Sequence variants of a minibinder against a bacterial pseudouridine synthase

The site on this bacterial pseudouridine synthase posed a problem of mixed chemistry. Much of it lay in loops, where prolines, leucines and valines sat among histidines and charged residues, so a binder had to cover nonpolar surface without stranding polar groups away from water. All structures and binding outcomes described here came from computation, and none was measured.

Target sequence: MWPIPSSPWASSSWLCPGHARRHPTPRPLPLKRLPPGASAPSRSRRLLSDLRSFVVDEEAEHSRLDVFLQGVCDDLSRSRIQGLIGTAAVRVGGASRKVSYRVRLGDCVEVDVPEAVPLQAVAQDLPLTILHEDADLLVIDKAAGMTVHPAPGSPDGTLVNALLHHCSDLSGVNGVLRPGIVHRLDRDTTGLLMVAKNDHAHRHLAAQLEARTVERRYMALVWGTVREAGVIDAALNRNPKDRLKMAVVRRGGRRAVTHYEPQEELAGFLTRIALRLETGRTHQIRVHALHMGHPVFGDPVYGGRSQVNGIEPKLRPAAQGLLDDLQRQALHAATLGFVHPSTGEQMRFSSDLPADMEQTLSAARELGSG

Starting binder, 67 residues: MDYDENAPMWILMDDDPAVFILVRRRTADGEEVTSFLELPPEFAEAAKDSDALREAFFEWLRRLRRR

A model of the two together, with the target as the first chain:
């Protein structure tokens, strides 16, 4: 029996633009997550700081604290305000209050809005496999080990750093280079990703992702035997016990839907599955695979390296041998289909399994044949 | 440190309603650098349109400087 983790992230304006406009997501604020460790680049003294102070007047007297703050901070969502109150970033007369506190005439309300921590992004001549490029977009076959954008744990060596270099070499483009990343893959997930090169392409591709008309098909190796196709419809949010992980949640999460179909049973302990995304939440396939009791093989975070003792004892040496030769999740974004933002052409790209997954798959097949 | 309001601004959207930008800025020594920033999620609506995001971001910065 596999444990069921919980995990995060709610809607964006790209998902529900006309009906849920102005509804803040119920998510934790990303800015309150500081990088782990004391890495030198994030220690700049030039951090932006936004401390605000308000005095409650007769017109605002008796309002709920969160309503008052929403009225004077038109740049903050109600969800963000409630989060700031919950983390003691809001003080009334020097003391923390609940969101429902009724403000009084003359109250001094101070709000500390945490600032973005800037990272310097430099152009880097990093290998990119570009399958298609035109004036509007790129289609890239991402290698394992490349994070899409800078973060405290990966401040450079990212796709953004490679694109800054690649775009600087486009001497025929006068004016503004505007590569826009409209979706992402995890660091150690391989495969297809599209990048917009201008605002029109960015809006058009992002709208297609929001409308769920983009074809995103994956191939994975999972633990165990999966005999039938199915759908995993399980909301995700950050894991409350480990903020670096995602988990399935019953409340407060973002809708996440993964379709899957078994393709090939392997060696008595693996299945190769095809997956199709309706949504693309952080770590979604990896968390959903764990949730259905079939973790992605090799996954160091979501149970993909801890299943050996749960399989038939005679198969354990073979399973360990395959794990020893694979250092990441066996997950690949194999097919990407979309409508070209300018020409209207239906485009479709395919990517073969990378060498490490192909070697694992071949080895697993050989075990079954002998 | 001054951000260049006329320089290109790159928008990176994550499916987790976080908004990320790349923006050019000038250091006190006059060196131009590219900064990567995660913006508050309240920028998600503006991020649908790069001109709207640019206006929102620079108004937000101007408000911070007036403090």
């Amino acid at each position: 029996m596999w444990p069921i983790p919980s995990s995060p992230w709610a809607s964006s304006s790209w998902l529900c633009p006309g009906h849920a406009r102005r509804h803040p997501t119920p998510r934790p604020l990303p800015l309150k997550r500081l990088p782990p460790g004391a890495s030198a680049p994030s220690r700049s003294r030039r951090l932006l700081s936004d401390l605000r102070s308000f005095v409650v007047d007769e017109e605002a007297e008796h309002s709920r604290l969160d309503v008052f703050l929403q009225g004077v901070c038109d740049d903050l969502s109600r969800s963000r305000i409630q989060g700031l109150i919950g983390t003691a970033a809001v003080r009334v007369g020097g003391a923390s209050r609940k969101v429902s506190y009724r403000v009084r005439l003359g109250d001094c309300v101070e709000v500390d809005v945490p600032e973005a921590v800037p990272l310097q992004a430099v152009a880097q001549d990093l290998p990119l496999t570009i399958l298609h490029e035109d004036a509007d977009l790129l289609v890239i076959d991402k290698a394992a080990g490349m994070t899409v954008h800078p973060a405290p744990g990966s401040p450079d060596g990212t796709l953004v750093n490679a694109l800054l270099h690649h775009c600087s070499d486009l001497s025929g483009v006068n004016g503004v280079l505007r590569p826009g990343i409209v979706h992402r893959l995890d660091r150690d997930t391989t495969g297809l990703l599209m990048v917009a090169k201008n605002d029109h392409a960015h809006r058009h591709l992002a709208a297609q992702l929001e409308a769920r008309t983009v074809e995103r098909r994956y191939m994975a190796l999972v633990w165990g035997t999966v005999r039938e196709a199915g759908v995993i419809d399980a909301a995700l949010n950050r894991n409350p016990k480990d903020r670096l992980k995602m988990a399935v949640v019953r409340r407060g999460g973002r809708r996440a839907v993964t379709h899957y179909e078994p393709q090939e049973e392997l060696a008595g302990f693996l299945t190769r599955i095809a997956l199709r995304l309706e949504t693309g939440r952080t770590h979604q396939i990896r968390v959903h695979a764990l949730h259905m009791g079939h973790p992605v093989f090799g996954d160091p975070v979501y149970g993909g390296r801890s299943q050996v003792n749960g399989i038939e004892p005679k198969l354990r040496p073979a399973a360990q041998g395959l794990l020893d030769d694979l250092q990441r999740q066996a997950l690949h974004a194999a097919t990407l289909g979309f409508v070209h933002p300018s020409t209207g052409e239906q485009m479709r790209f395919s990517s073969d399994l990378p060498a490490d997954m192909e070697q694992t798959l071949s080895a697993a097949r050989e075990l079954g044949s002998g | 440190m001054d951000y260049d309001e006329n320089a290109p601004m790159w928008i990176l959207m994550d499916d987790d309603p976080a908004v990320f930008i790349l923006v050019r800025r000038r250091t006190a020594d006059g060196e131009e650098v590219t900064s990567f920033l995660e913006l508050p999620p309240e920028f998600a609506e503006a991020a649908k349109d790069s001109d709207a995001l640019r206006e929102a971001f620079f108004e937000w910065l101007r408000r911070l400087r007036r403090r």

Each candidate was made from the current lead, initially the starting binder, and compared with it. Mutations were carried forward only when a candidate took over the lead.

1. A18E and S35D placed acids in the binder's second and third strands. Ala18 had no lasting partner, and Ser35 only grazed the target's Pro118 and Leu119. Predicted affinity increased, and this candidate became the current lead. Asp35 rested against Pro118, while Glu18 just reached target Arg238. In a shifted pose, binder Asp15 gained a salt bridge to target Arg216, and binder Asp16 engaged Arg281 and the backbone of Thr282. Better seating of this acidic loop among arginines may explain the gain, though neither mutation was tested alone.

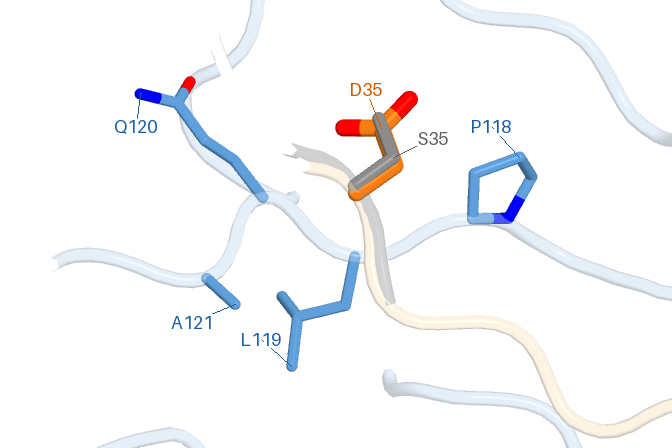
The S35D mutation, with the old side chain gray, the new one orange, and target Pro118, Leu119, Gln120 and Ala121 blue. The close-ups each come from a single predicted structure, whose polar contacts are dashed; the description keeps to bonds found in a majority of the models.

2. F36L and P40W altered the third strand and the following loop. Phe36 lay against target His149 and Pro150 and shared a backbone hydrogen bond with Leu119, while Pro40 brushed Glu115. The pair was predicted to be strongly deleterious. The binder could not be placed reliably, leaving its new contacts unknown. Leucine may have been a poor substitute for the flat aromatic ring, or tryptophan may have disturbed a loop that proline had constrained.

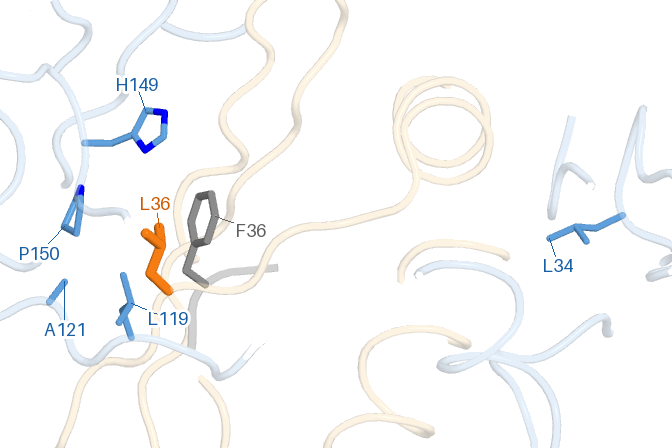
F36L, shown with target Leu119, Ala121, His149 and Pro150.

3. P17W and R24S both fell in the second strand. Pro17 leaned on target Arg254, whereas Arg24 made no consistent contact. Together they were predicted to be about neutral, and the current lead was kept. The pose shifted, with Trp17 meeting target Glu210 and binder Asp16 gaining a backbone hydrogen bond to Arg254. One set of interactions had perhaps been traded for another of similar worth.

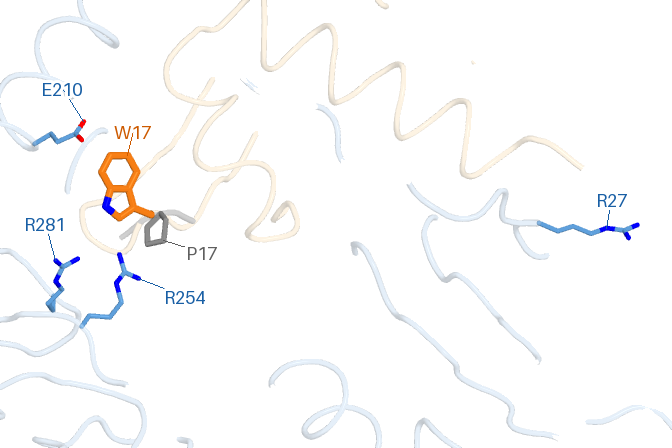
P17W, shown with target Glu210, Arg254 and Arg281.

4. R24G removed a second-strand side chain with no regular partner, and L61H replaced a second-helix leucine that touched target Leu48. This candidate was far inferior by the score. No dependable bound arrangement emerged. Glycine tends to destabilize strands, and histidine is a polar replacement in a leucine-to-leucine contact, so either could have contributed.

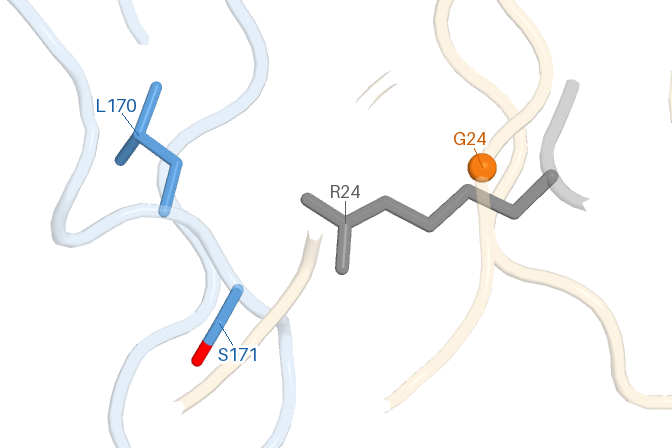
R24G, with the variant superposed on the earlier design's pose and target Leu170 and Ser171 drawn.

5. M1L changed the binder's first residue, which skimmed target Arg46, and D35N neutralized the third-strand acid lying against Pro118. The result was expected to be a weaker binder. Leu1 lightly touched target Leu48, and Asn35 stayed on Pro118. However, the binder moved, its Lys48 and Arg63 losing salt bridges to target Glu210 and Asp50, and its Leu61 leaving target Leu48. The cost seemed to lie in these distant losses, which the local contacts did not explain.

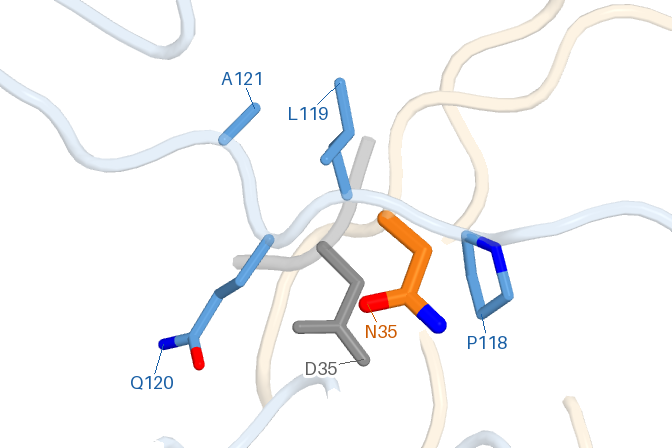
D35N, shown with target Pro118 through Ala121.

6. Y3L, L37K and R63K came together. Tyr3, in the opening loop, grazed target Pro118, which third-strand Leu37 contacted more fully, and second-helix Arg63 paired with target Asp50. Predicted affinity decreased sharply. The binder adopted a different pose, in which none of the new residues held a contact. A charged lysine would be poorly suited to covering a nonpolar proline ring, although the other mutations may have shared responsibility.

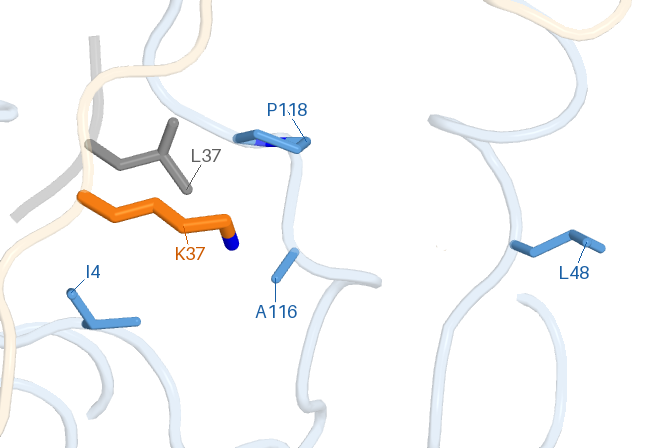
L37K, shown with target Leu48, Ala116 and Pro118.

7. L22I, D35T and L37I put beta-branched side chains into the second and third strands. Leu22 touched target Val160 and Leu164, while Asp35 and Leu37 both met Pro118. The combination was predicted to be deleterious. Thr35 and Ile37 retained Pro118 as the pose adjusted, but Ile22 kept only Leu164. Branching nearer the backbone may have spoiled the fit to Val160, even though isoleucine is similarly hydrophobic.

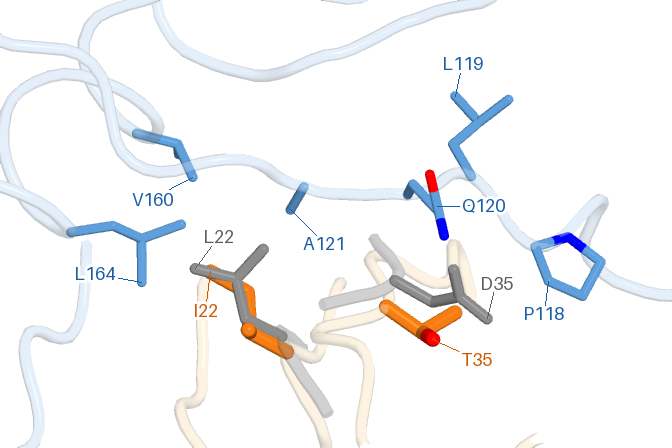
D35T and L22I, shown with target Pro118, Leu119, Val160 and Leu164.

8. D14Q replaced a first-strand acid salt-bridged to target Arg184, and F20S replaced a second-strand ring resting on His149. Predicted affinity decreased. Gln14 only brushed target Ile181 and Val182, and Ser20 found no partner. As the pose moved, binder Asp15 lost its bonds to target Arg216 and Gly280, and binder Asp16 its salt bridge to Arg281. Removing a charge pair and an aromatic contact together probably loosened the intervening loop.

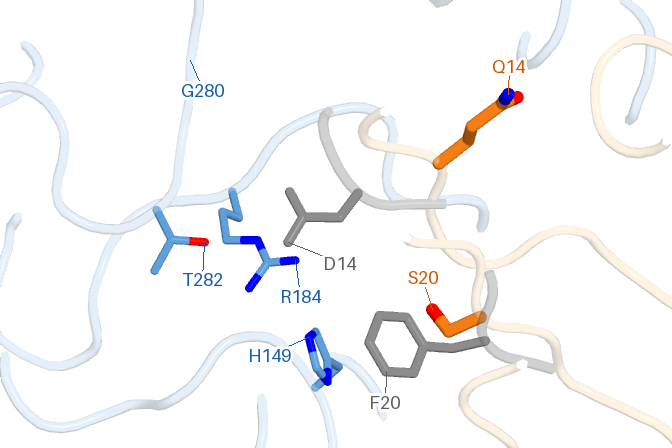
D14Q and F20S, shown with target His149, Arg184, Gly280 and Thr282.

9. I11Y enlarged a first-strand residue lying against target His202, while E38I changed a third-strand acid in marginal contact with Glu115 and Ala116. By the score, this candidate was inferior. Tyr11 stayed on His202 and made a backbone hydrogen bond to it, and Ile38 remained peripheral. The shifted binder gained some contacts, including a salt bridge from its Asp16 to Arg254, but its Arg24 approached the like-charged Arg178. Among the losses was the backbone hydrogen bond between binder Met13 and target Ile181, suggesting that the first strand sat less well.

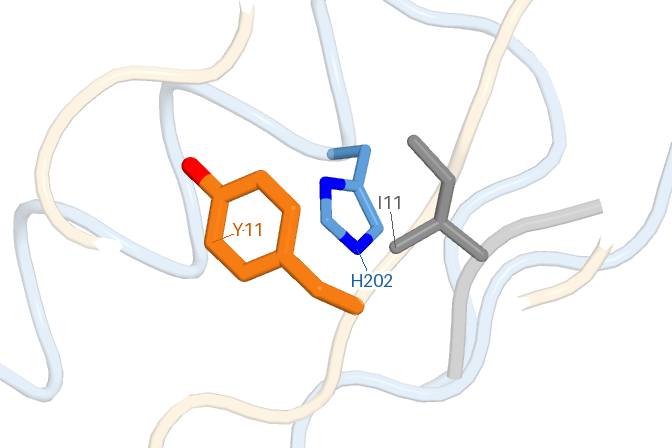
I11Y, shown with target His202.

10. K48D reversed a first-helix charge paired with target Glu210, and L61Y enlarged the second-helix residue touching target Leu48. A weaker binder was predicted. Asp48 was left in faint contact with Glu210, Tyr61 had no stable partner, and binder Leu64 also came off target Leu48. A new salt bridge from binder Asp15 to Arg212 in the shifted pose apparently did not compensate for the lost charge pairing and nonpolar contact.

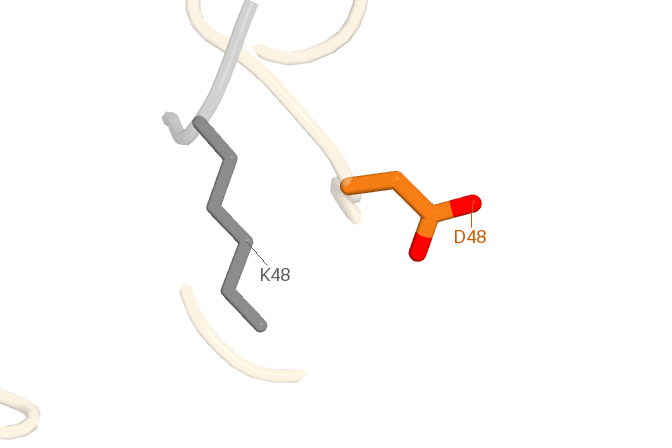
K48D, with the old binder superposed on the new pose and no target residue near enough to draw.

11. L37F and E38W added aromatics to the third strand, while W60I removed one from the second helix. Leu37 contacted target Pro118, Glu38 skimmed Glu115 and Ala116, and Trp60 lay against Glu115. The set was predicted to be deleterious. Phe37 met target Leu48 and Pro118, Trp38 met Leu119, and Ile60 met Pro8. However, binder Leu22 lost target Leu164, and binder Arg63 and Leu64 lost Asp50. Accommodating the redistributed bulk may have pulled the binder off its established contacts.

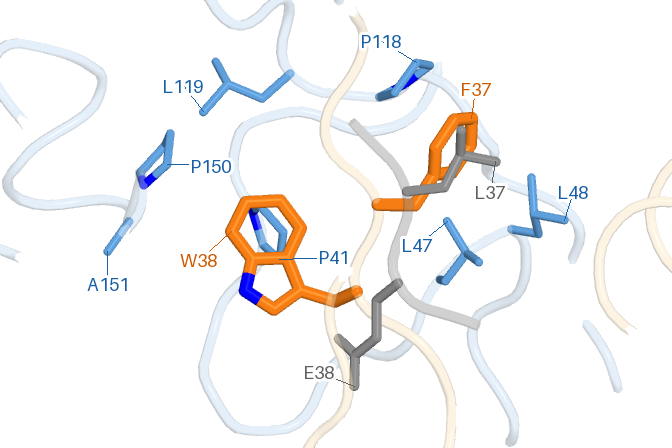
E38W and L37F, shown with target Leu48, Pro118, Leu119 and Pro150.

12. W10F, E32S and S50P affected the first strand, third strand and second helix, respectively. Trp10 touched target Leu164 and Pro179, Glu32 had no settled contact, and Ser50 hydrogen-bonded to Arg178 and Asp199. This candidate was superior by the score and became the current lead. Phe10 nestled among target Val160, Leu163, Pro179 and Gly180, Ser32 stayed free, and Pro50 lay against Asp199, His202 and Arg203. With the pose shifted, binder Asp49 and Asp51 formed salt bridges to Arg203, and binder Arg54 to Asp199. The smaller ring may have fitted better, and proline may have steadied the start of the helix, but their effects were not separated.

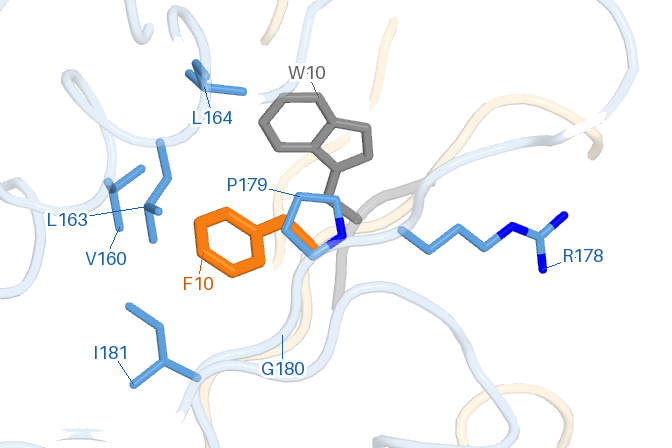
W10F, shown with target Val160, Leu163, Leu164, Pro179 and Gly180.

13. D14Y replaced the first-strand acid paired with target Arg184, and P17G removed the second-strand ring leaning on Arg254. The pair was predicted to be beneficial, making this candidate the current lead. Tyr14 hydrogen-bonded to target His149 and lay against it, His183 and Arg184, while Gly17 had no persistent contact. In the adjusted pose, binder Met13 gained target Val182 and His202, binder Asp15 exchanged its Arg216 salt bridge for one with Arg281, and binder Phe10 lost Val160. Tyrosine's ring and hydroxyl plausibly outweighed the lost charge pair, though glycine may also have let the adjacent loop resettle.

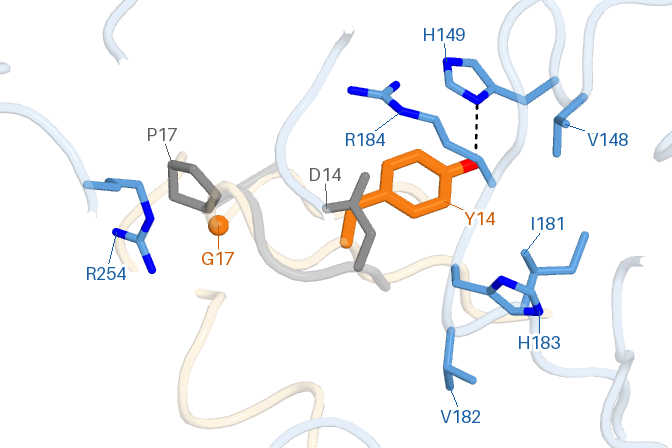
D14Y and P17G, shown with target His149, His183, Arg184 and Arg254.

14. Y14Q, D15S and P40Y changed the first strand and two loops. Tyr14 engaged target His149, His183 and Arg184; Asp15 bonded to Arg254, Gly280 and Arg281; and Pro40 grazed Arg80. The candidate was expected to be a much weaker binder. No trustworthy pose was obtained. Losing neighboring anchors was a plausible cause, but Pro40 had also been replaced in candidate 2, so a structural role for it remained possible.

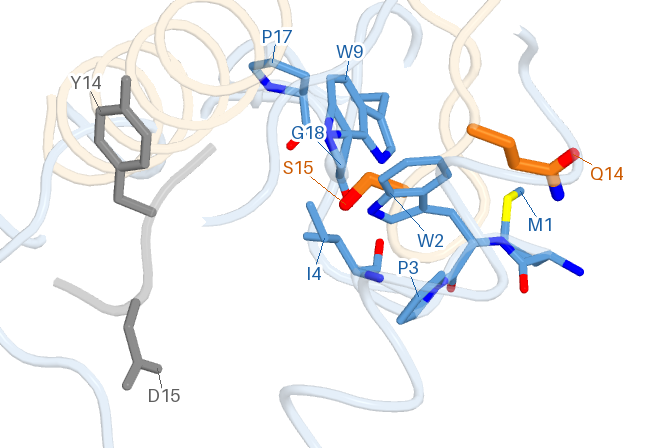
Y14Q and D15S, with the variant superposed on the earlier design's pose and target Met1, Trp2, Pro3, Ile4 and Trp9 among the residues drawn.

Candidate 13 was the best overall, carrying W10F, D14Y, P17G, A18E, E32S, S35D and S50P. It was far superior to the starting binder by the score, and its interface was predicted with confidence.

Final sequence: MDYDENAPMFILMYDDGEVFILVRRRTADGESVTDFLELPPEFAEAAKDPDALREAFFEWLRRLRRR

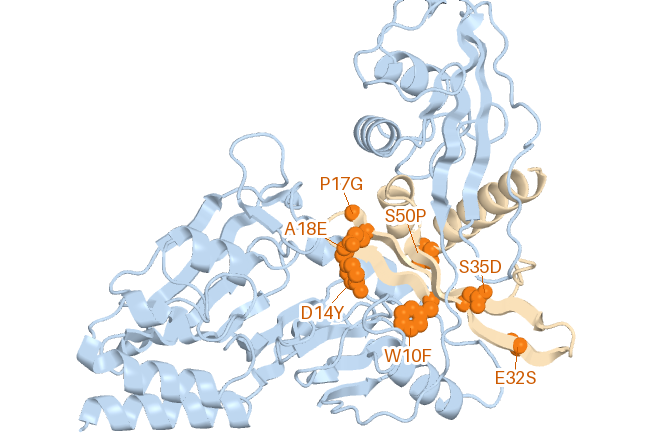
The whole final complex, with the target pale blue, the binder pale orange, and side chains that differ from the start as orange spheres.

The predictions favored a binder whose strands paired with the target's loop backbone: binder Ile11 and Met13 with Pro179 and Ile181, and binder Thr34 and Phe36 with Ala121 and Leu119. On that frame they favored aromatics at binder positions 14, 20 and 36 around target His149, phenylalanine at 10 beside Pro179, and leucines at 22 and 37 against Val160 and Pro118. Binder Pro50 sat against the target helix bearing His202. Charges were mostly complementary, with binder Asp15 meeting Arg281, Glu18 meeting Arg184, Asp49 and Asp51 meeting Arg203, and Lys48 meeting Glu210.

The predictions disfavored candidates that removed the binder's rings at 20 or 36, put glutamine at 14, charged position 37, reversed the charge at 48, or replaced Ile11, Asp35, Pro40 or Leu61. Because every candidate combined mutations, these preferences were better supported for the combinations than for any single residue.